Side-chain changes in a minibinder against an Asp23/Gls24 family protein

The target is an Asp23/Gls24 family envelope stress response protein from Chloroflexota.

Target sequence: MDGGGDLGEYQEIPAVGRITVDTDVLRTIARMTALAVPGVVRMTPPLGLQRILGMEDGVDVTVRDGRVWVELYVVVEAGRNLLALGRQIQAEVTRAISDIVGMPVEAVNVHIEDVVSPSQG

Starting binder: MEKPPIKSVTMTKKKKDGKYEVEVIVPELGTKDKTPFTLTFRFKADSEEKYQKAIKLAEQIIKEVEEEEQ

Backbone model:
């Protein structure tokens, strides 16, 4: 860590016998997976002042005790069943993190920031 | 069951200093083979127009939950 990549007070210090997972990897997996769900138009930064430093892609990942919490900020298509869409986003992101990284996912929260009509010709 | 049962649905509305938030929490119960998940939808707005839109989206989710329970 050659300066300035972290939150500033601590570098990642692994516990004995553990591996520290880079949250940028988790954010990338979550973003790509959420965008692949039909009905998700784009990721979006959250409205207002949030803990959004480094959240340019609308994903906030927290890792605590080897467990993962994900917050997703999305714009979705109008006319969709929002409950089903939220479930699908949650399930797909949970599966992707579990399959690729092998970490338990405690929550995937979906923040629908806007709903837009599909483009029409 | 194909989908987990929903324990309850909570809608919370906040209006503070020109900022608005509507939150819908859909707690899904676990099974012996799956840990429970909670689906949380947060709609934040910085105008009355977006706030009313957020309320209607929250009401849509609640209606969708009610339709699944029938």
């Amino acid at each position: 860590m050659d300066g300035g990549g972290d939150l500033g007070e601590y570098q990642e210090i692994p516990a004995v016998g553990r591996i520290t997972v880079d949250t940028d990897v988790l954010r990338t997996i979550a973003r790509m997976t959420a965008l692949a769900v039909p009905g998700v138009v784009r990721m979006t930064p959250p409205l207002g002042l949030q803990r959004i430093l480094g959240m340019e892609d609308g994903v906030d990942v927290t890792v605590r005790d080897g467990r993962v919490w994900v917050e997703l900020y999305v714009v979705v298509e109008a006319g969709r069943n929002l409950l089903a869409l939220g479930r699908q986003i949650q399930a797909e992101v949970t599966r992707a993190i579990s399959d690729i990284v092998g970490m338990p996912v405690e929550a995937v929260n979906v923040h629908i920031e806007d709903v837009v009509s599909p483009s029409q010709g | 069951m194909e989908k987990p049962p929903i324990k309850s649905v909570t809608m919370t509305k906040k209006k503070k200093d020109g900022k608005y938030e509507v939150e819908v929490i859909v707690p899904e119960l676990g099974t012996k083979d799956k840990t429970p998940f909670t689906l949380t939808f947060r709609f934040k707005a910085d105008s009355e127009e977006k706030y009313q839109k957020a309320i209607k989206l929250a009401e849509q989710i609640i209606k969708e939950v009610e339709e699944e329970e029938q």

All structures and outcomes here are computed predictions, not laboratory measurements.

Variant 1. The starting binder receives K34->Q, T35->P and F37->S. Its loop residues K34 and T35 have no stable partner, while F37, on its third strand, rests against target Q90. The predicted interaction benefits greatly, and this becomes the current lead. Q34 touches target A91 and hydrogen-bonds to T94, P35 lies against target V105, E106 and A107, and S37 hydrogen-bonds to the backbone of target V108. Anchoring a loose loop probably helps, though the credit cannot be divided among the three changes.

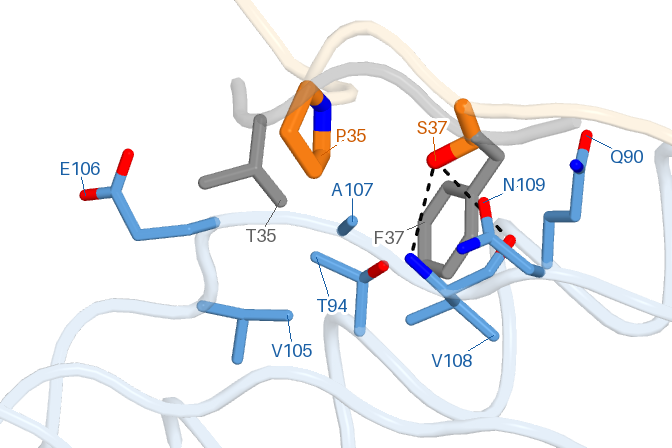
T35->P and F37->S near target Q90, T94 and V105 to N109, with the old binder overlaid on the new pose (old side chains gray, new ones orange, target residues blue). Only one of the repeated predictions is pictured each time, with dashes for its possible hydrogen bonds; a bond that most other predictions lack is treated as absent in the text.

Variant 2. R42->E replaces a strand arginine that hydrogen-bonds to target H111, pairs with the backbone of I112 and forms a salt bridge with E113. Taken on its own, the change appears to disfavor predicted binding. E42 keeps only the backbone bond and brings a negative charge close to target E113, so repulsion likely replaces attraction.

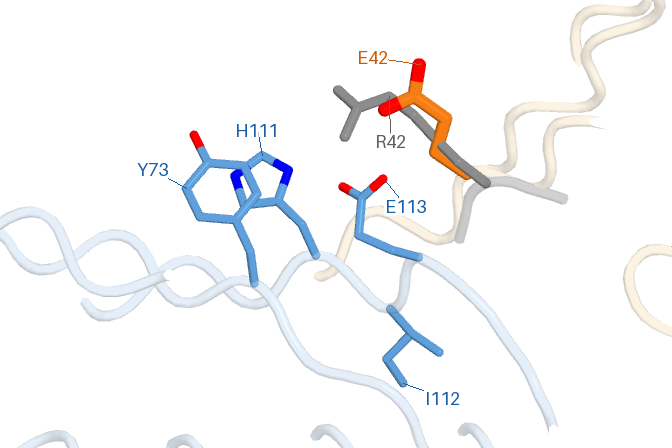
R42->E with target Y73, H111, I112 and E113.

Variant 3. R42->M, K44->R and E68->V come together. In the current lead, R42 engages target H111 to E113, K44 touches target L47, and helix residue E68 pairs with target R87. The combination seems to hurt modelled binding. R44 gains a salt bridge to target E113, but M42 retains only its backbone bond and V68 hardly reaches the target. Giving up two salt bridges for one is a plausible cause.

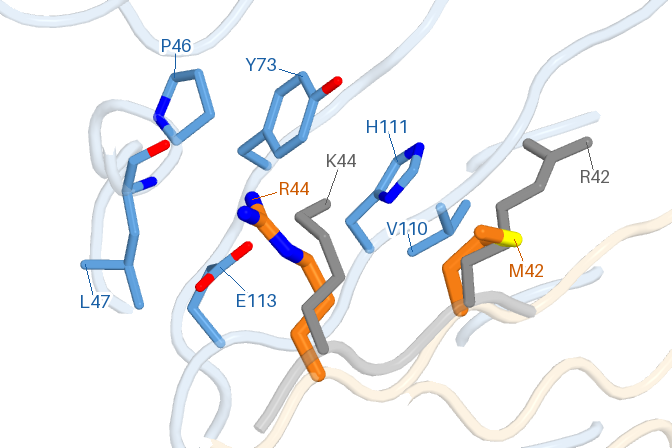
R42->M and K44->R near target L47, H111 and E113, with the old binder overlaid on the new pose.

Variant 4. T40->I alters a threonine that sits against target H111 and makes backbone hydrogen bonds with V110 and I112. The predicted interaction suffers. I40 only grazes that target strand, and binder S37 loses its bond to target V108. Although the bonds at position 40 belong to the main chain, a bulkier side chain may keep the strands from coming close enough to form them.

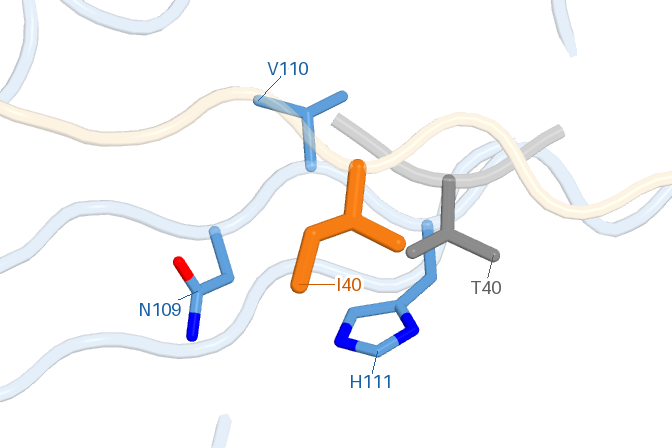
T40->I with target N109, V110 and H111.

Variant 5. K44->R now comes alone, replacing the lysine that touches target L47. On its own it appears to favor predicted binding, and it joins the current lead. R44 keeps that contact and adds both a salt bridge to target E113 and a hydrogen bond to its backbone. Arginine's broad guanidinium group offers several hydrogen-bond donors, which probably allows this double grip. The setback in variant 3 therefore likely comes from one or both of the other changes.

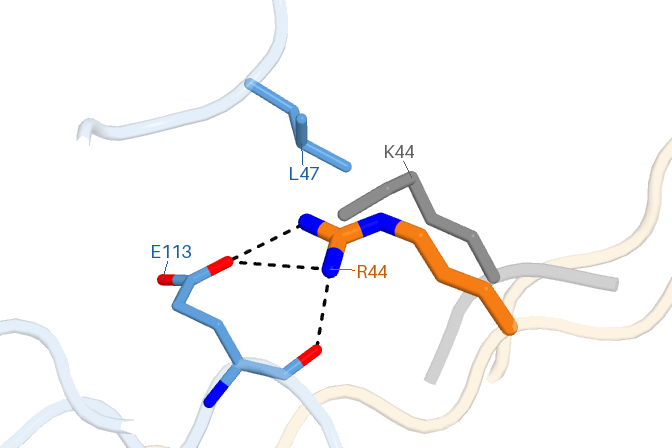
K44->R with target L47 and E113.

Variant 6. V65->M lengthens a helix residue that rests on target L83. The change seems to hurt computed binding. M65 touches the same leucine, so the contacts do not explain the result. A long, flexible side chain may simply fit here less well than a compact one.

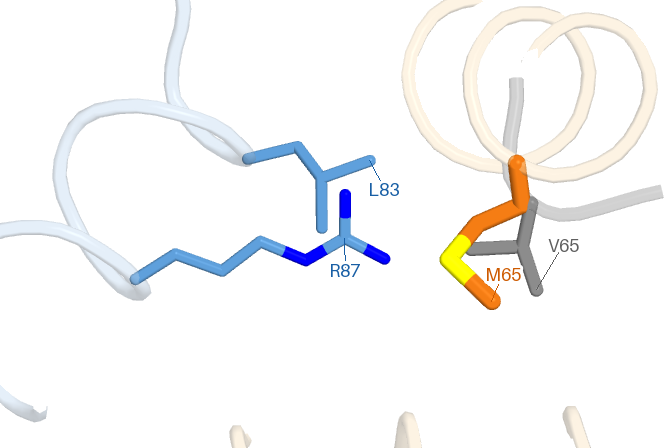
V65->M with target L83 and R87.

Variant 7. S37->A removes the hydroxyl from the serine that hydrogen-bonds to the backbone of target V108. The predicted interaction suffers badly. A37 makes only glancing contacts, and binder Q34 also loses its bond to target T94. That one hydroxyl apparently fastens the start of the strand and helps position the loop before it.

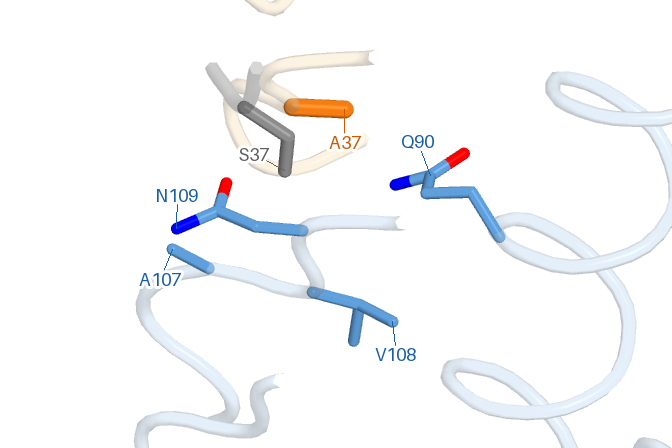
S37->A with target Q90, A107, V108 and N109.

Variant 8. F41->I shrinks a residue nestled against target L82, L83 and I112. Taken alone, it appears to disfavor binding in the model. I41 keeps target L82 and I112 but loses L83, which binder V26 and L39 now touch, and the bond from binder Q34 to target T94 disappears. The aromatic ring probably fills this hydrophobic patch better than the rearranged aliphatic side chains do.

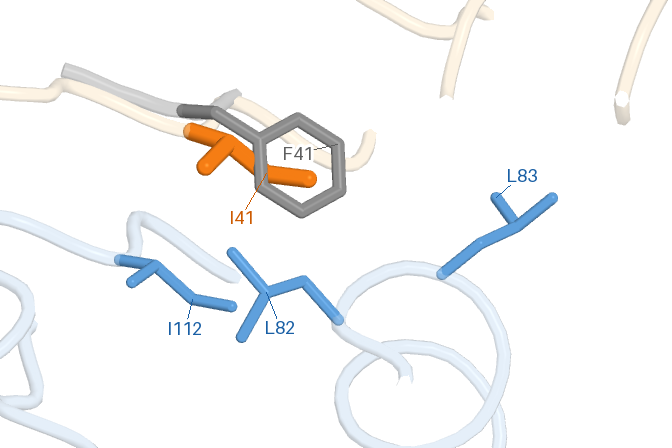
F41->I with target L82, L83 and I112.

Variant 9. T38->K replaces a threonine whose backbone hydrogen-bonds to target N109 and V110. This seems to hurt predicted binding severely. K38 keeps both bonds, adds one to target Q90 and leans on N109, so the local contacts do not account for the drop. Binder Q34 does lose its bond to target T94. One possibility is that threonine, which favors strand geometry, also steadies the nearby loop.

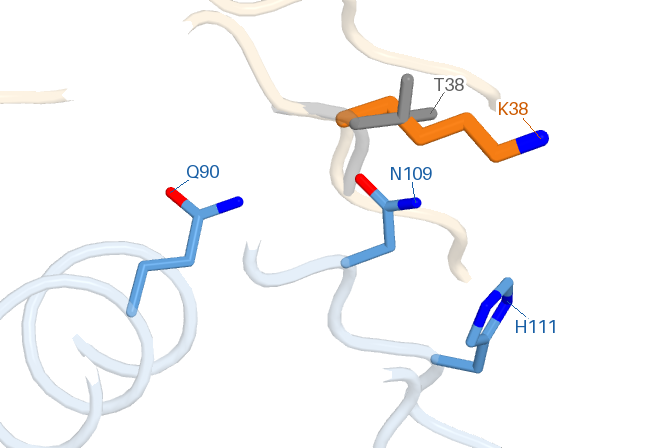
T38->K with target Q90, N109 and H111.

Variant 10. L39->F, F41->I and R42->K all fall on the third strand. L39 touches target G86, Q90 and V110, F41 covers target L82, L83 and I112, and R42 engages target H111 to E113. The modelled interaction suffers heavily. F39 makes little contact, I41 loses target L83, and K42 keeps only its backbone bond. Binder T38 also comes unpaired from target V110. A ring at 39 may be too large against the target helix, but the other changes could share the blame.

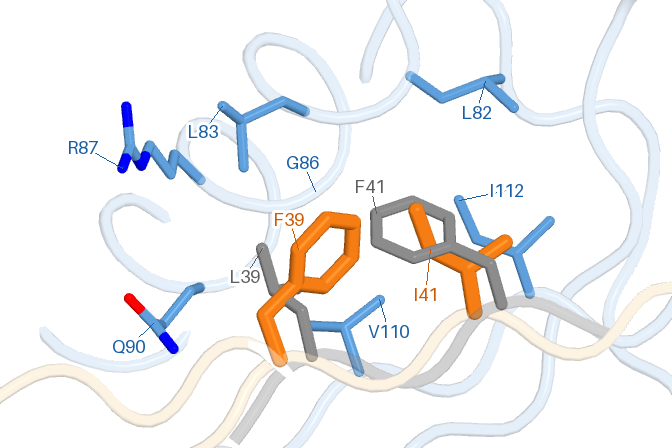
L39->F and F41->I with target L82, L83, G86, Q90, V110 and I112.

Variant 11. This variant combines Q34->M, P36->L and T38->H. Q34 hydrogen-bonds to target T94 and the backbone of Q90, P36 skims target E106 and A107, and T38 bonds to target N109 and V110. Taken together, the changes appear to strongly disfavor predicted binding. M34 merely touches target Q90, L36 stays peripheral, and H38 loses the pairing with target V110. Methionine cannot replace the hydrogen bonds of an amide, which is probably part of the cost.

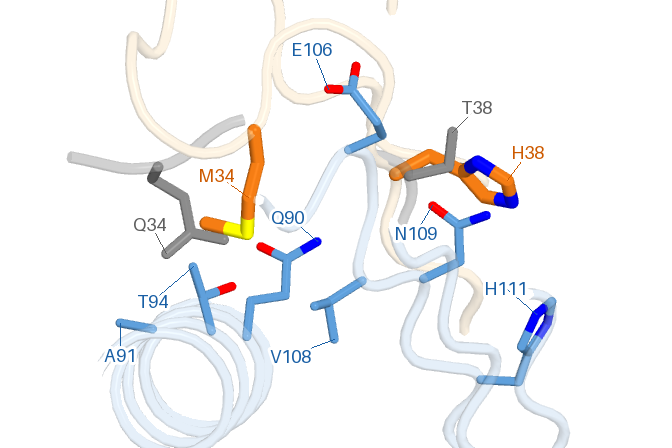
T38->H and Q34->M with target Q90, A91, T94, N109 and H111.

Variant 12. V65->Y puts an aromatic ring in place of the valine on target L83. The change seems to hurt modelled binding. Y65 only brushes target L83 and R87, and binder F41 loses its own contact with that leucine. Together with the methionine result, this suggests that the site prefers a small side chain.

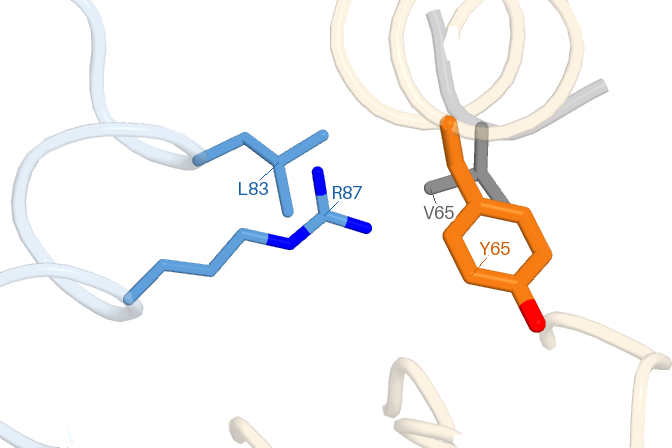
V65->Y with target L83 and R87.

Variant 13. S37->A, T38->I and F43->L are made together. S37 bonds to target V108, T38 bonds to target N109 and V110, and F43 lies against target L82 and V115. The predicted interaction suffers. A37 touches target Q90 but loses its hydrogen bond, I38 rests on target N109 without pairing to V110, and L43 has no lasting contact. Any of these losses could contribute. The drop is milder than for S37->A alone, which the contacts do not clearly explain.

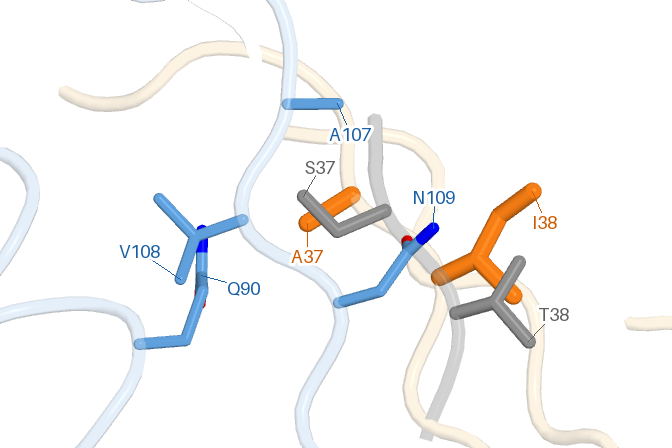
T38->I and S37->A with target Q90, A107, V108 and N109.

Variant 14. The changes are E28->W, Q34->W and L39->N. E28, on the second strand, forms a salt bridge with target R87, Q34 bonds to target Q90 and T94, and L39 touches target G86, Q90 and V110. As a set, they appear to disfavor computed binding by a wide margin. W28 lies against target R87 and W34 against target Q90 and A91, without the earlier polar bonds, while N39 reaches only target G86. Binder S37 also lets go of target V108. Lost hydrogen bonds and thinner hydrophobic packing are likely causes.

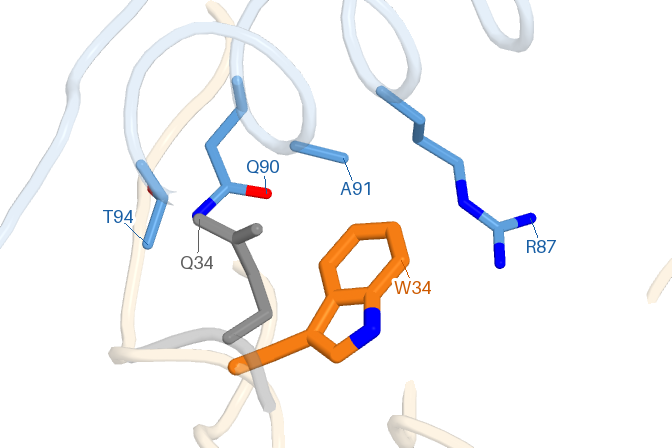
Q34->W with target R87, Q90, A91 and T94.

Variant 15. R42->K keeps the positive charge of the arginine that bonds to target H111, I112 and E113. The swap seems to hurt predicted binding. K42 still pairs with the backbone of target I112 and touches E113, but the salt bridge and the bond to target H111 are gone. Charge alone is apparently insufficient, and a need for arginine's reach and multiple donors would fit all three replacements tried here.

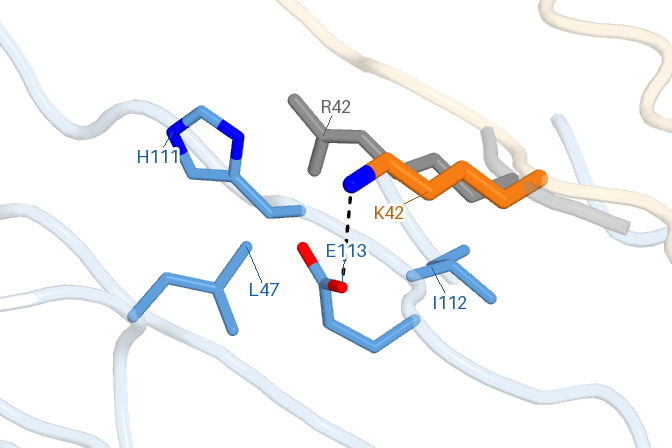
R42->K with target L47, H111, I112 and E113.

Variant 16. E28->L removes the glutamate that lies against target R87 and forms a salt bridge with it. The predicted interaction benefits greatly, making this the current lead. L28 itself scarcely touches the target. However, binder K3 and the backbone of P4 now engage target R87, and binder Q34 gains a hydrogen bond to target Q90, while binder L39, F41 and R42 each give up some packing. Releasing the target arginine may let the binder's N-terminal segment settle against it, so the gain looks indirect.

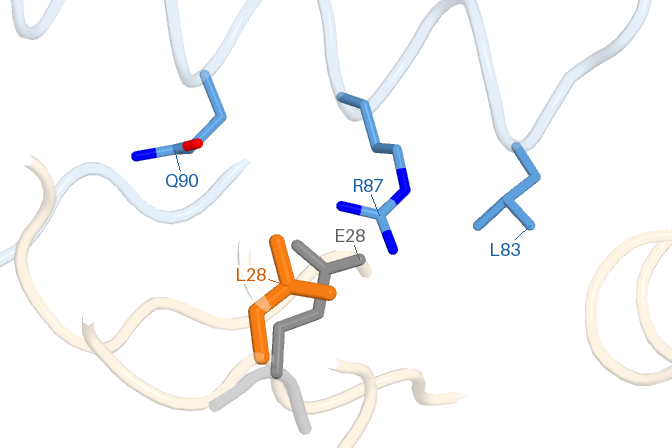
E28->L with target L83, R87 and Q90.

Variant 17. E64->L replaces a helix glutamate that touches target N81 and L83 and hydrogen-bonds to the backbone of L83. Taken on its own, the change appears to be binding-neutral in the prediction, and it is not carried forward. L64 touches the same two residues without the hydrogen bond. Added hydrophobic contact may offset that loss.

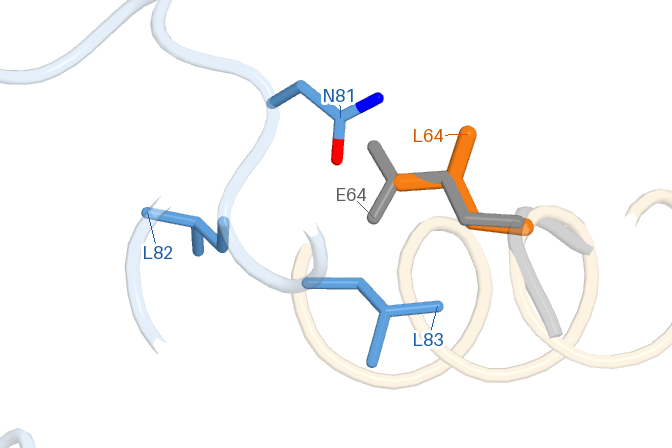
E64->L with target N81, L82 and L83.

The best design overall is variant 16, which carries E28->L, K34->Q, T35->P, F37->S and K44->R. It ranks far above the starting binder, and its interface is predicted with confidence.

Final binder: MEKPPIKSVTMTKKKKDGKYEVEVIVPLLGTKDQPPSTLTFRFRADSEEKYQKAIKLAEQIIKEVEEEEQ

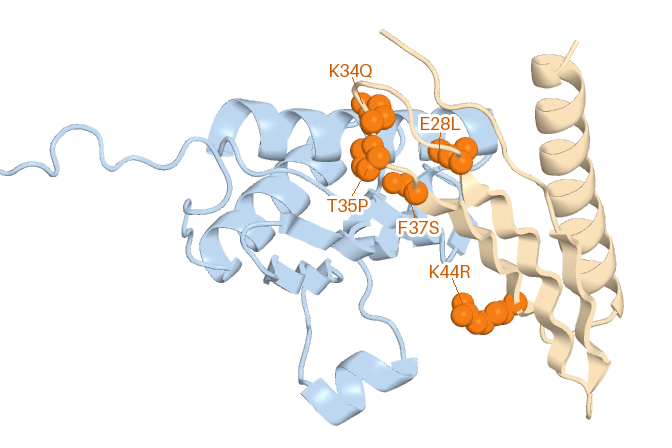
The whole final complex, with the target pale blue, the binder pale orange and the side chains that differ from the start shown as orange spheres.

The predictions favor a binder whose third strand pairs with the target strand from V108 to E113. On the binder, that means serine at 37 for its hydroxyl, threonines rather than bulkier residues at 38 and 40, and arginines at 42 and 44 to hold target E113. Lysine does less well at both of those last positions. In the preceding loop, the favored combination has Q34 hydrogen-bonding to target Q90 and T94, with P35 lying against target V105 to A107.

Beside the paired strands, binder L39, F41 and F43 cover the surface formed by target L82, G86, V110, I112 and V115, while binder I61 and a compact V65 meet target L82 and L83. Near target R87, the predictions prefer leucine to glutamate at binder position 28, with binder E68 supplying the remaining salt bridge. Binder position 64 accepts either glutamate or leucine. The changes to avoid in the binder are a negative charge at 42, loss of the hydroxyl at 37 or the ring at 41, and larger side chains at 38, 40 and 65.